Interviewer: What is the target, and what does the binder start from?

Designer: The target is an HTH marR-type domain-containing protein from Alphaproteobacteria. The minibinder has 68 residues and presents two helices to it.

Interviewer: The target sequence is MAFPADTGSSYDLDKQVGFRLRLAMQKHTDIFFKNMDLGLTQAQFATMARLRTTGACSQNQLGRSVGLDTASMVGVIRRLKARKLISIAKNKEDRRRVIIDLTAAGHMLIGNAIEMGTRANEQTLAPLTATQRKQLISLLSLLVASEDDAPEE

The starting binder is MSAEERRVRRMLRDLVRIDEEIDREMRRLAAEGRRGSEEYRALEAAFGAVADRMNELVAELMELRRRR

A model of the two together, with the target as the first chain:
Amino acid sequence: MAFPADTGSSYDLDKQVGFRLRLAMQKHTDIFFKNMDLGLTQAQFATMARLRTTGACSQNQLGRSVGLDTASMVGVIRRLKARKLISIAKNKEDRRRVIIDLTAAGHMLIGNAIEMGTRANEQTLAPLTATQRKQLISLLSLLVASEDDAPEE
Amino acid sequence: MSAEERRVRRMLRDLVRIDEEIDREMRRLAAEGRRGSEEYRALEAAFGAVADRMNELVAELMELRRRR
Repeated sequence: MAFPADTGSSYDLDKQVGFRLRLAMQKHTDIFFKNMDLGLTQAQFATMARLRTTGACSQNQLGRSVGLDTASMVGVIRRLKARKLISIAKNKEDRRRVIIDLTAAGHMLIGNAIEMGTRANEQTLAPLTATQRKQLISLLSLLVASEDDAPEE
Repeated sequence: MSAEERRVRRMLRDLVRIDEEIDREMRRLAAEGRRGSEEYRALEAAFGAVADRMNELVAELMELRRRR
């Protein structure tokens, strides 16, 4: 028995941004996994890379800066701590909050991991020209910008 | 890439999968309010052991690459 065609609207799944982003992310995740030899997930890599550039910061700041919800960030922090790649200290002004920083081992590991992350990035972007890569990153940045992040006039 | 490097990389990939499974189970127990359970403590121990093993394998991989 065949389902009748939907004649009430012209919905095209292939044109939905959420669908396209999900497929692209799945492909990138697979490429990242094949290139990352140091036992880091994409979330763990992003977290360490952010800490490398921004230095010590609170867990909440870190989560916002890498786009992870609280539960996901807790898991990432636990894993990086267990591998001795980060240190965790209580905030002197509010002992319920913690400050996260890379250890010496963490700095060494992320220094090696960046080459692998760069390879994954290049492989994911391989179908695109240099101009298209710049356009893609710019457009994605626009999509994730919030009104709070927009420049004030 | 040498056979030794391929072996170490495969072991690291396997450990990442095991770690993800441990993470899922720990999250499930936490959501059920069971962070104080013996099950949770056993997962914490396994989690620590996996992390230690990953560090050993990464050190081995880096040494193998230095020799190339």

Where do they meet?

Designer: The site includes the target's helical F33 and K34, a loop carrying D37, L38 and G39, and a positively charged stretch with R78, R79, R83 and K84 around the small A82. All structures and binding effects here are computed estimates, untested by experiment.

Interviewer: The first round introduces R17F+R27H. On the binder's first helix, R17 rests against target F33 and R27 grazes target A71. What happens to binding?

Designer: Predicted binding stays about the same. Neither new ring keeps a steady contact, so the old ones probably contribute little. The starting design remains the current lead.

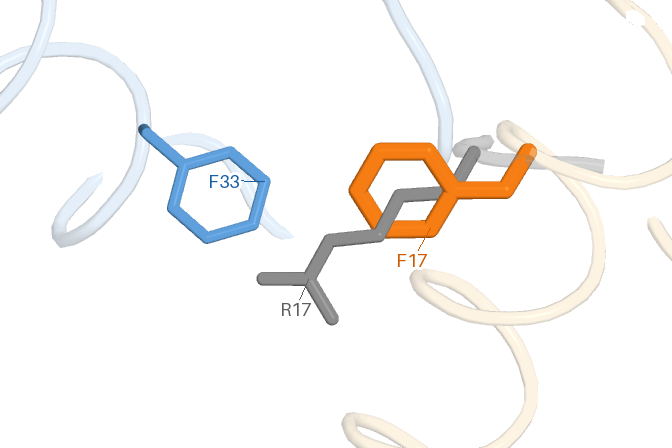
R17F near target F33, with the old side chain gray, the new one orange and target residues blue. In every panel, a dashed line is a polar contact in that particular model; the discussion ignores those that don't recur across predictions.

Interviewer: Can R9E+R65I be regarded as beneficial? Binder R9 hydrogen-bonds to the target's K34 backbone, and both arginines form salt bridges with target D37.

Designer: No, the pair is predicted to be detrimental. E9 puts negative charge beside D37, and I65 loses touch. Binder R13 picks up K34 and a bridge to D37, apparently without making up for the repulsion and lost bonds.

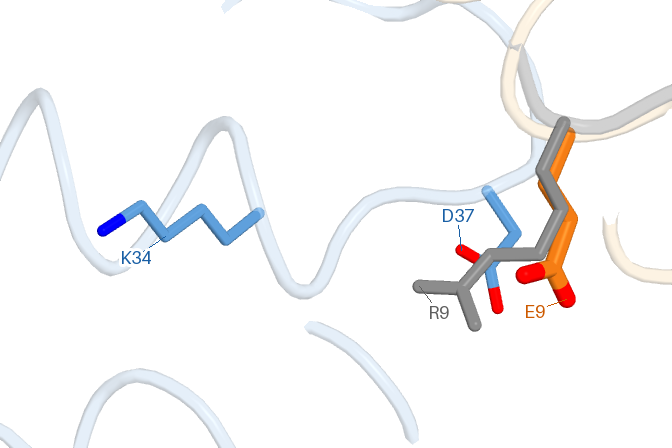
R9E beside target K34 and D37.

Interviewer: Is R35E+M54D likely to strengthen binding? R35, in the binder's loop, sits near the like-charged target R78, while M54, on the second helix, leans on target R83.

Designer: No, it probably weakens it. E35 finds no partner, and D54 touches R83 without a salt bridge. Binder R27 gains a hydrogen bond to the A71 backbone, but binder D23 loses R79. Extra negative charge seems to need suitable geometry to help.

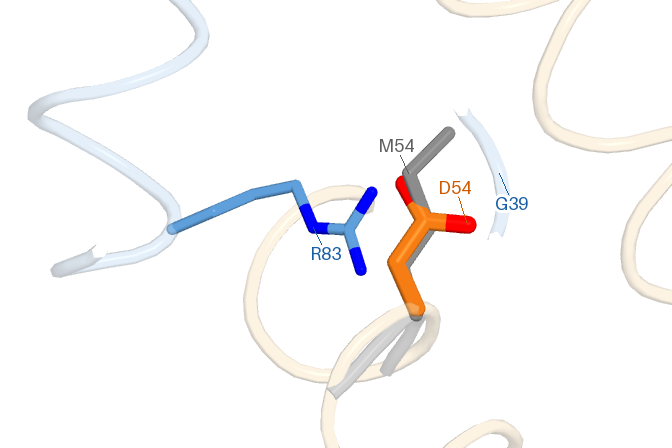
M54D with target G39 and R83.

Interviewer: Suppose we introduce A51N, where the second helix's alanine nestles against target A82 and R83. How does binding respond?

Designer: Predicted binding falls sharply. N51 keeps the same neighbors, so I infer that a larger, polar side chain fits poorly in this close approach. Binder R65 also ends up near the like-charged target R119.

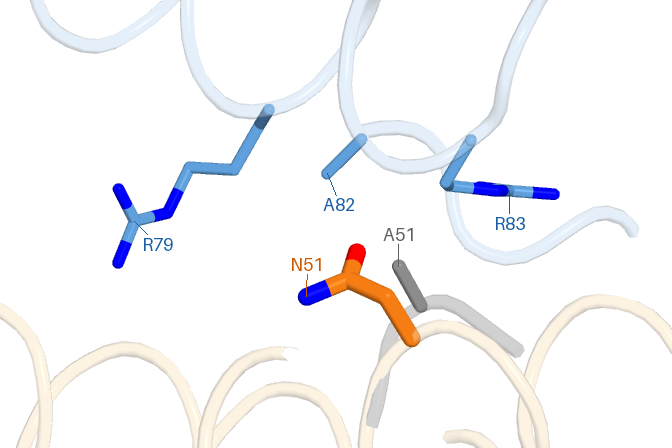
A51N with target R79, A82 and R83.

Interviewer: Would L61K count as beneficial? This second-helix leucine lies against target D37.

Designer: No, it is predicted to be inconsequential. K61 bridges to D37 and touches L38, but binder R65 loses its own bridge to D37. One positive partner seems simply to replace another.

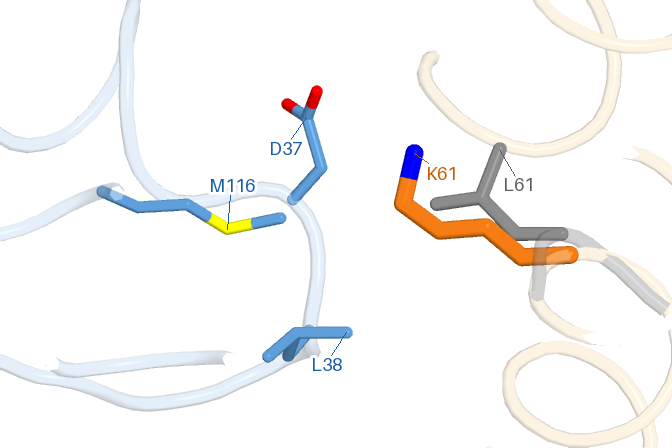
L61K with target D37, L38 and M116.

Interviewer: Is R17G alone likely to tighten binding? It removes the side chain resting on target F33.

Designer: No, it is probably neutral. The contact disappears at no evident cost, suggesting that R17 is dispensable.

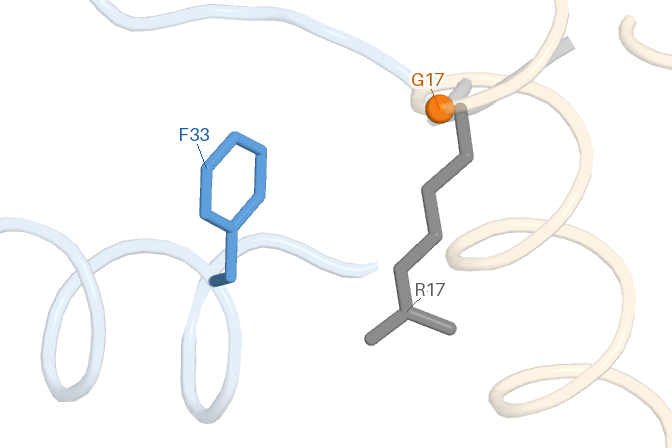
R17G near target F33.

Interviewer: Take R17A+N55S. Binder R17 touches F33, while N55, on the second helix, lies against target R83 and hydrogen-bonds to both its backbone and side chain. What happens?

Designer: Predicted binding drops steeply. A17 loses F33 and S55 only brushes R83. Binder A51 also loses R83, and binder D52 its bridge to K84. Position 17 tolerates glycine, so I suspect serine is too short to replace asparagine's bonds, though N55S isn't tested alone.

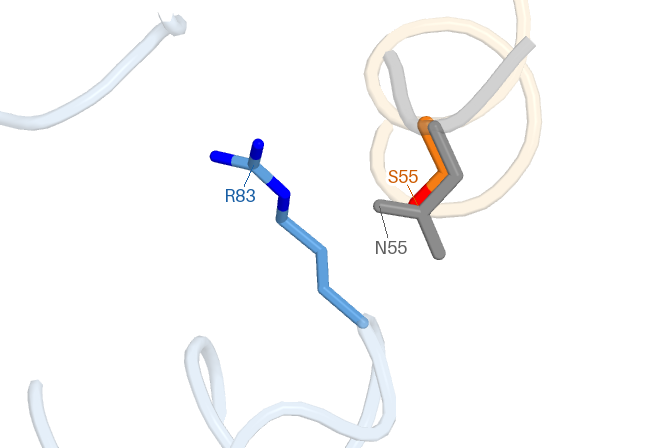
N55S beside target R83.

Interviewer: Can R65K be considered a gain? This arginine, near the binder's end, pairs with target D37.

Designer: No, the model finds it makes little difference. Lysine keeps the salt bridge, so either positive group appears to serve.

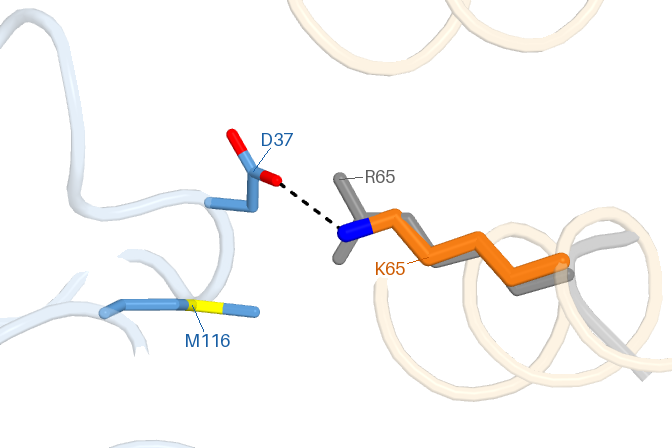
R65K with target D37 and M116.

Interviewer: Is R35A+D52A likely to strengthen binding? Binder R35 sits near target R78, and binder D52 bridges to target K84.

Designer: No, the expected effect is neutral. Neither alanine holds a contact. Losing a repulsion may offset losing an attraction, or both may matter little.

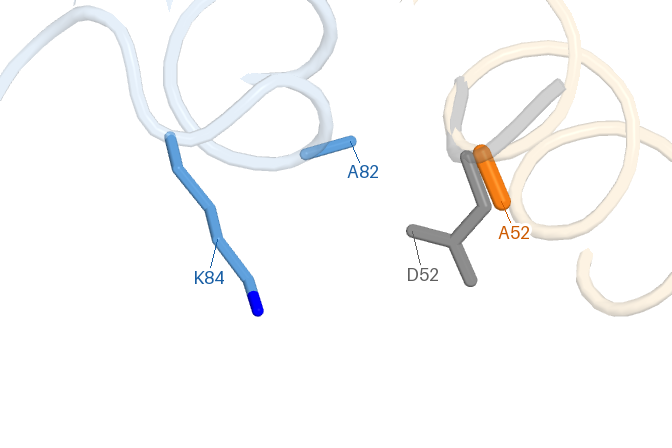
D52A near target A82 and K84.

Interviewer: Now introduce R13F, on the first helix, where arginine lies against target F33. What does binding do?

Designer: It stays put in the prediction. Phenylalanine also meets F33, and its ring seems to offer no more than arginine's long side chain.

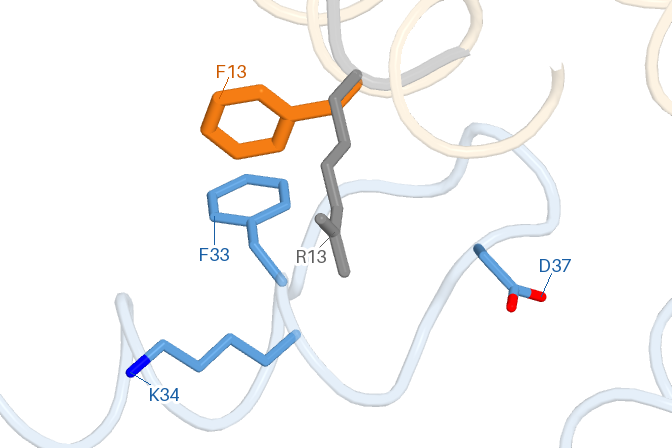
R13F with target F33, K34 and D37.

Interviewer: Can R27L+R35E be called beneficial? Binder R27 skims target A71, and R35 is the loop arginine near R78.

Designer: No, it is computed to be inconsequential. L27 still only skims A71, and E35 has no steady partner. Since R35E is tolerated here, suspicion for the earlier R35E+M54D loss shifts toward M54D.

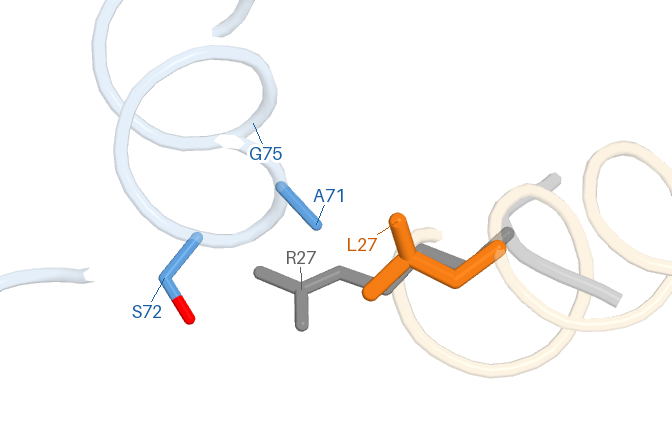
R27L near target A71, S72 and G75.

Interviewer: Is D19E likely to strengthen binding? This first-helix aspartate lies against target R79 and forms a salt bridge with it.

Designer: Yes, likely, and it becomes the current lead. E19 still touches R79, though the salt bridge goes. Binder M54 gains G39, while D23 stops nestling against R79. The longer side chain may let the helices settle better, but these contacts don't clearly explain the gain.

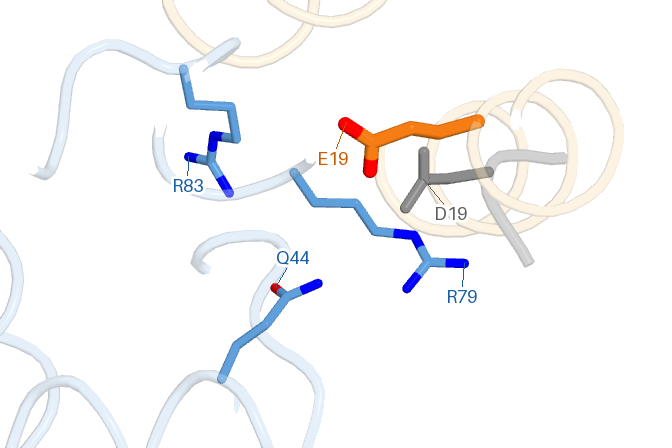
D19E with target Q44, R79 and R83.

Interviewer: Add D23N+D52A to that lead. Binder D23 now bridges to target R78 and R79, and D52 to K84. What happens to binding?

Designer: It is predicted to decrease. N23 keeps only a hydrogen bond to R78, and A52 loses contact, although a repulsion between binder R27 and R79 disappears. D52A is tolerated alongside R35A, so the lost charge at 23 is my likelier explanation.

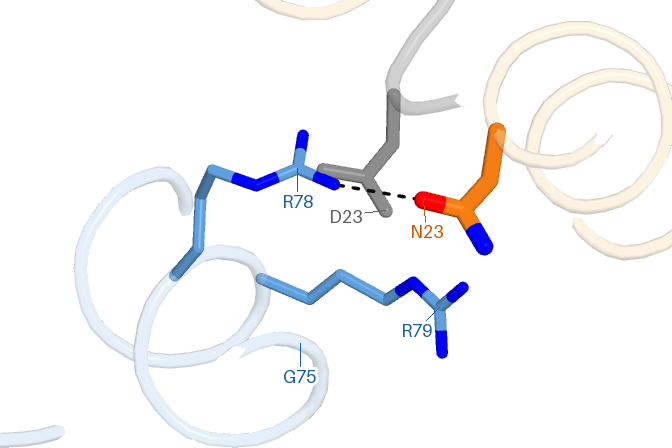
D23N with target G75, R78 and R79.

Interviewer: Can F47L+M62L be regarded as beneficial? On the second helix, F47 lies across target R78, R79 and A82, and M62 against target L38 and N112.

Designer: Yes, it is predicted to be beneficial, and it joins D19E in the current lead. L47 keeps R78 and A82, while L62 adds M108 to its neighbors. Binder M26 now reaches R78, D23 trades its R79 bridge for close packing, and the R27 repulsion goes. The leucines may allow a snugger fit, but neither can take the credit alone.

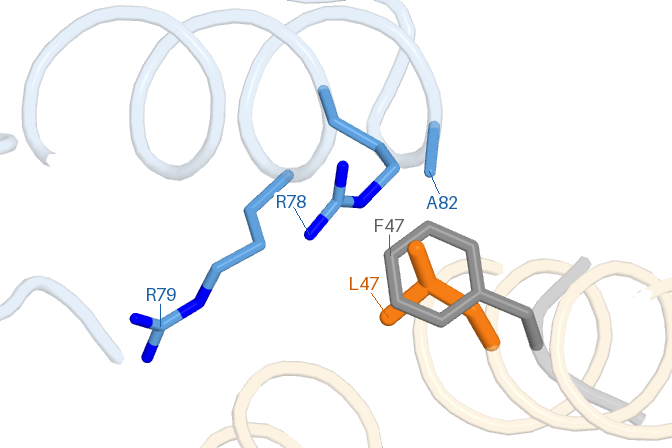
F47L with target R78, R79 and A82.

Interviewer: Is V16I+E20W likely to improve binding? On the first helix, V16 now sits against target G39, and E20 lightly touches target T41 and R79.

Designer: No, probably neutral. I16 keeps G39, and W20 finds no steady contact. Binder D23 regains its R79 bridge, while R13 loses a hydrogen bond to the K34 backbone. The added bulk seems to buy nothing, so the lead stands.

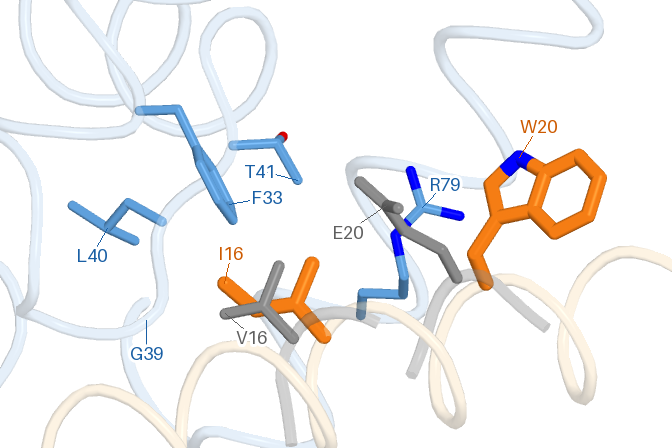
V16I+E20W with target F33, G39, T41 and R79.

Interviewer: Suppose we introduce L12I+R65Y. In the current lead, binder L12 brushes target D37, and R65 only grazes target E115 and M116. What happens?

Designer: Predicted binding increases, and both substitutions enter the current lead. Y65 lies against D37 and hydrogen-bonds to it, while I12 lightly touches D37, L38 and G39. Binder M54 loses G39. Tyrosine's ring and hydroxyl plausibly suit this loop, though its effect can't be separated from that of L12I.

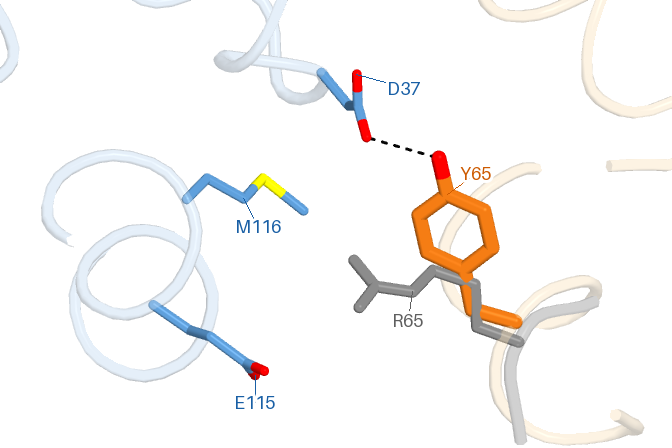
R65Y with target D37, E115 and M116.

Interviewer: Would N55E+V58Y be beneficial? Binder N55 hydrogen-bonds to target R83, and V58, a helical turn along, rests on target L38.

Designer: No, it is predicted to be severely detrimental. The model cannot place the binder reliably, so no new contacts can be read. Glutamate cannot donate a hydrogen bond as asparagine does, and tyrosine may crowd L38, but both are conjectures.

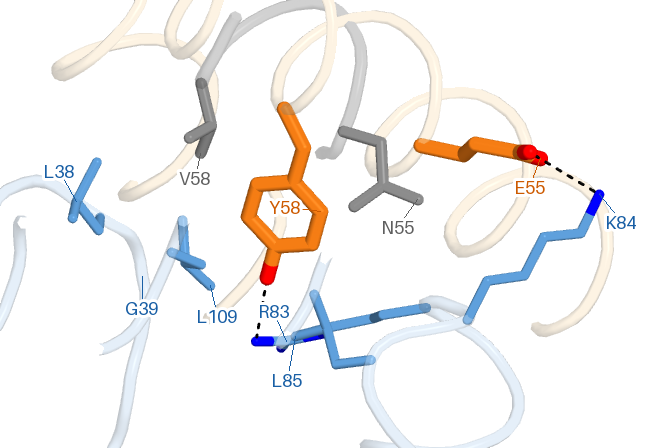
N55E+V58Y with target L38, G39, R83 and K84.

Interviewer: Is N55G+V58T likely to strengthen binding? It changes the same partners of R83 and L38.

Designer: No, it probably weakens it. G55 loses R83, while T58 still meets L38, with a more polar side chain. Every variant that replaces N55 fares worse, which suggests its hydrogen bonds matter, although each carries another substitution.

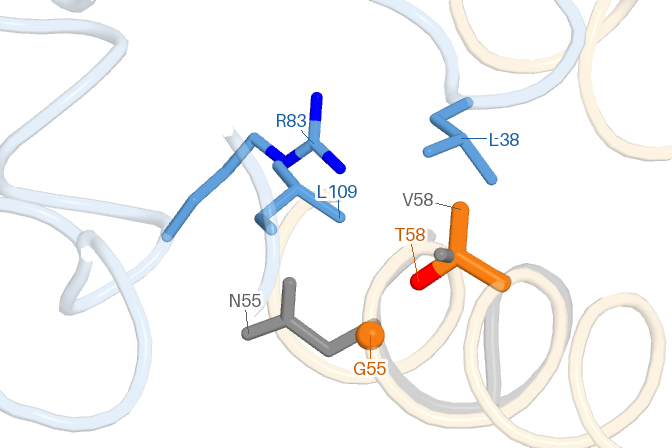
N55G+V58T with target L38, R83 and L109.

Interviewer: Which design comes out best overall?

Designer: The one carrying L12I+D19E+F47L+M62L+R65Y. Its predicted binding is far better than the start's, with a confidently modeled interface in which E19 also hydrogen-bonds to target Q44.

Its sequence is MSAEERRVRRMIRDLVRIEEEIDREMRRLAAEGRRGSEEYRALEAALGAVADRMNELVAELLELYRRR

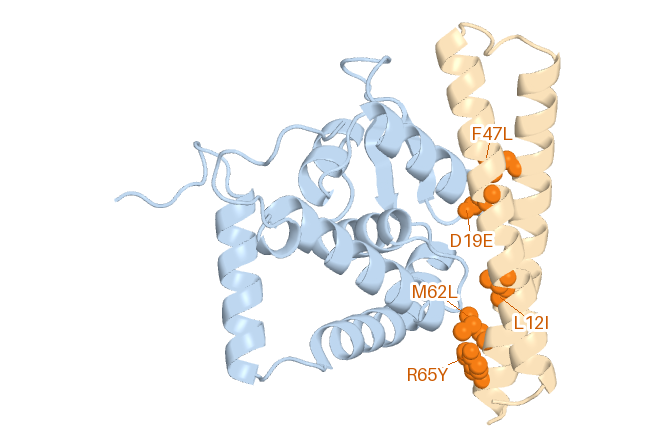
The final complex, with the target pale blue, the binder pale orange and the substituted side chains as orange spheres.

Interviewer: So what does this target want from a binder?

Designer: The predictions favor a close fit against target A82 and R83, with a small alanine at binder position 51, asparagine at 55 for hydrogen bonding, and a nonpolar residue such as methionine at 54. Toward target R78 and R79, they favor glutamate at 19, a negative charge at 23 and leucine at 47.

Around target D37 and L38, they favor arginine at 9, compact nonpolar residues at 58 and 62, and tyrosine at 65 together with isoleucine at 12. Several of these preferences rest on paired substitutions, and binder positions 13, 17, 27 and 35 look tolerant.

They argue against a larger polar residue at 51, replacing N55, and putting negative charge beside D37. Nor is an extra salt bridge automatically a gain, especially when it only displaces an existing one.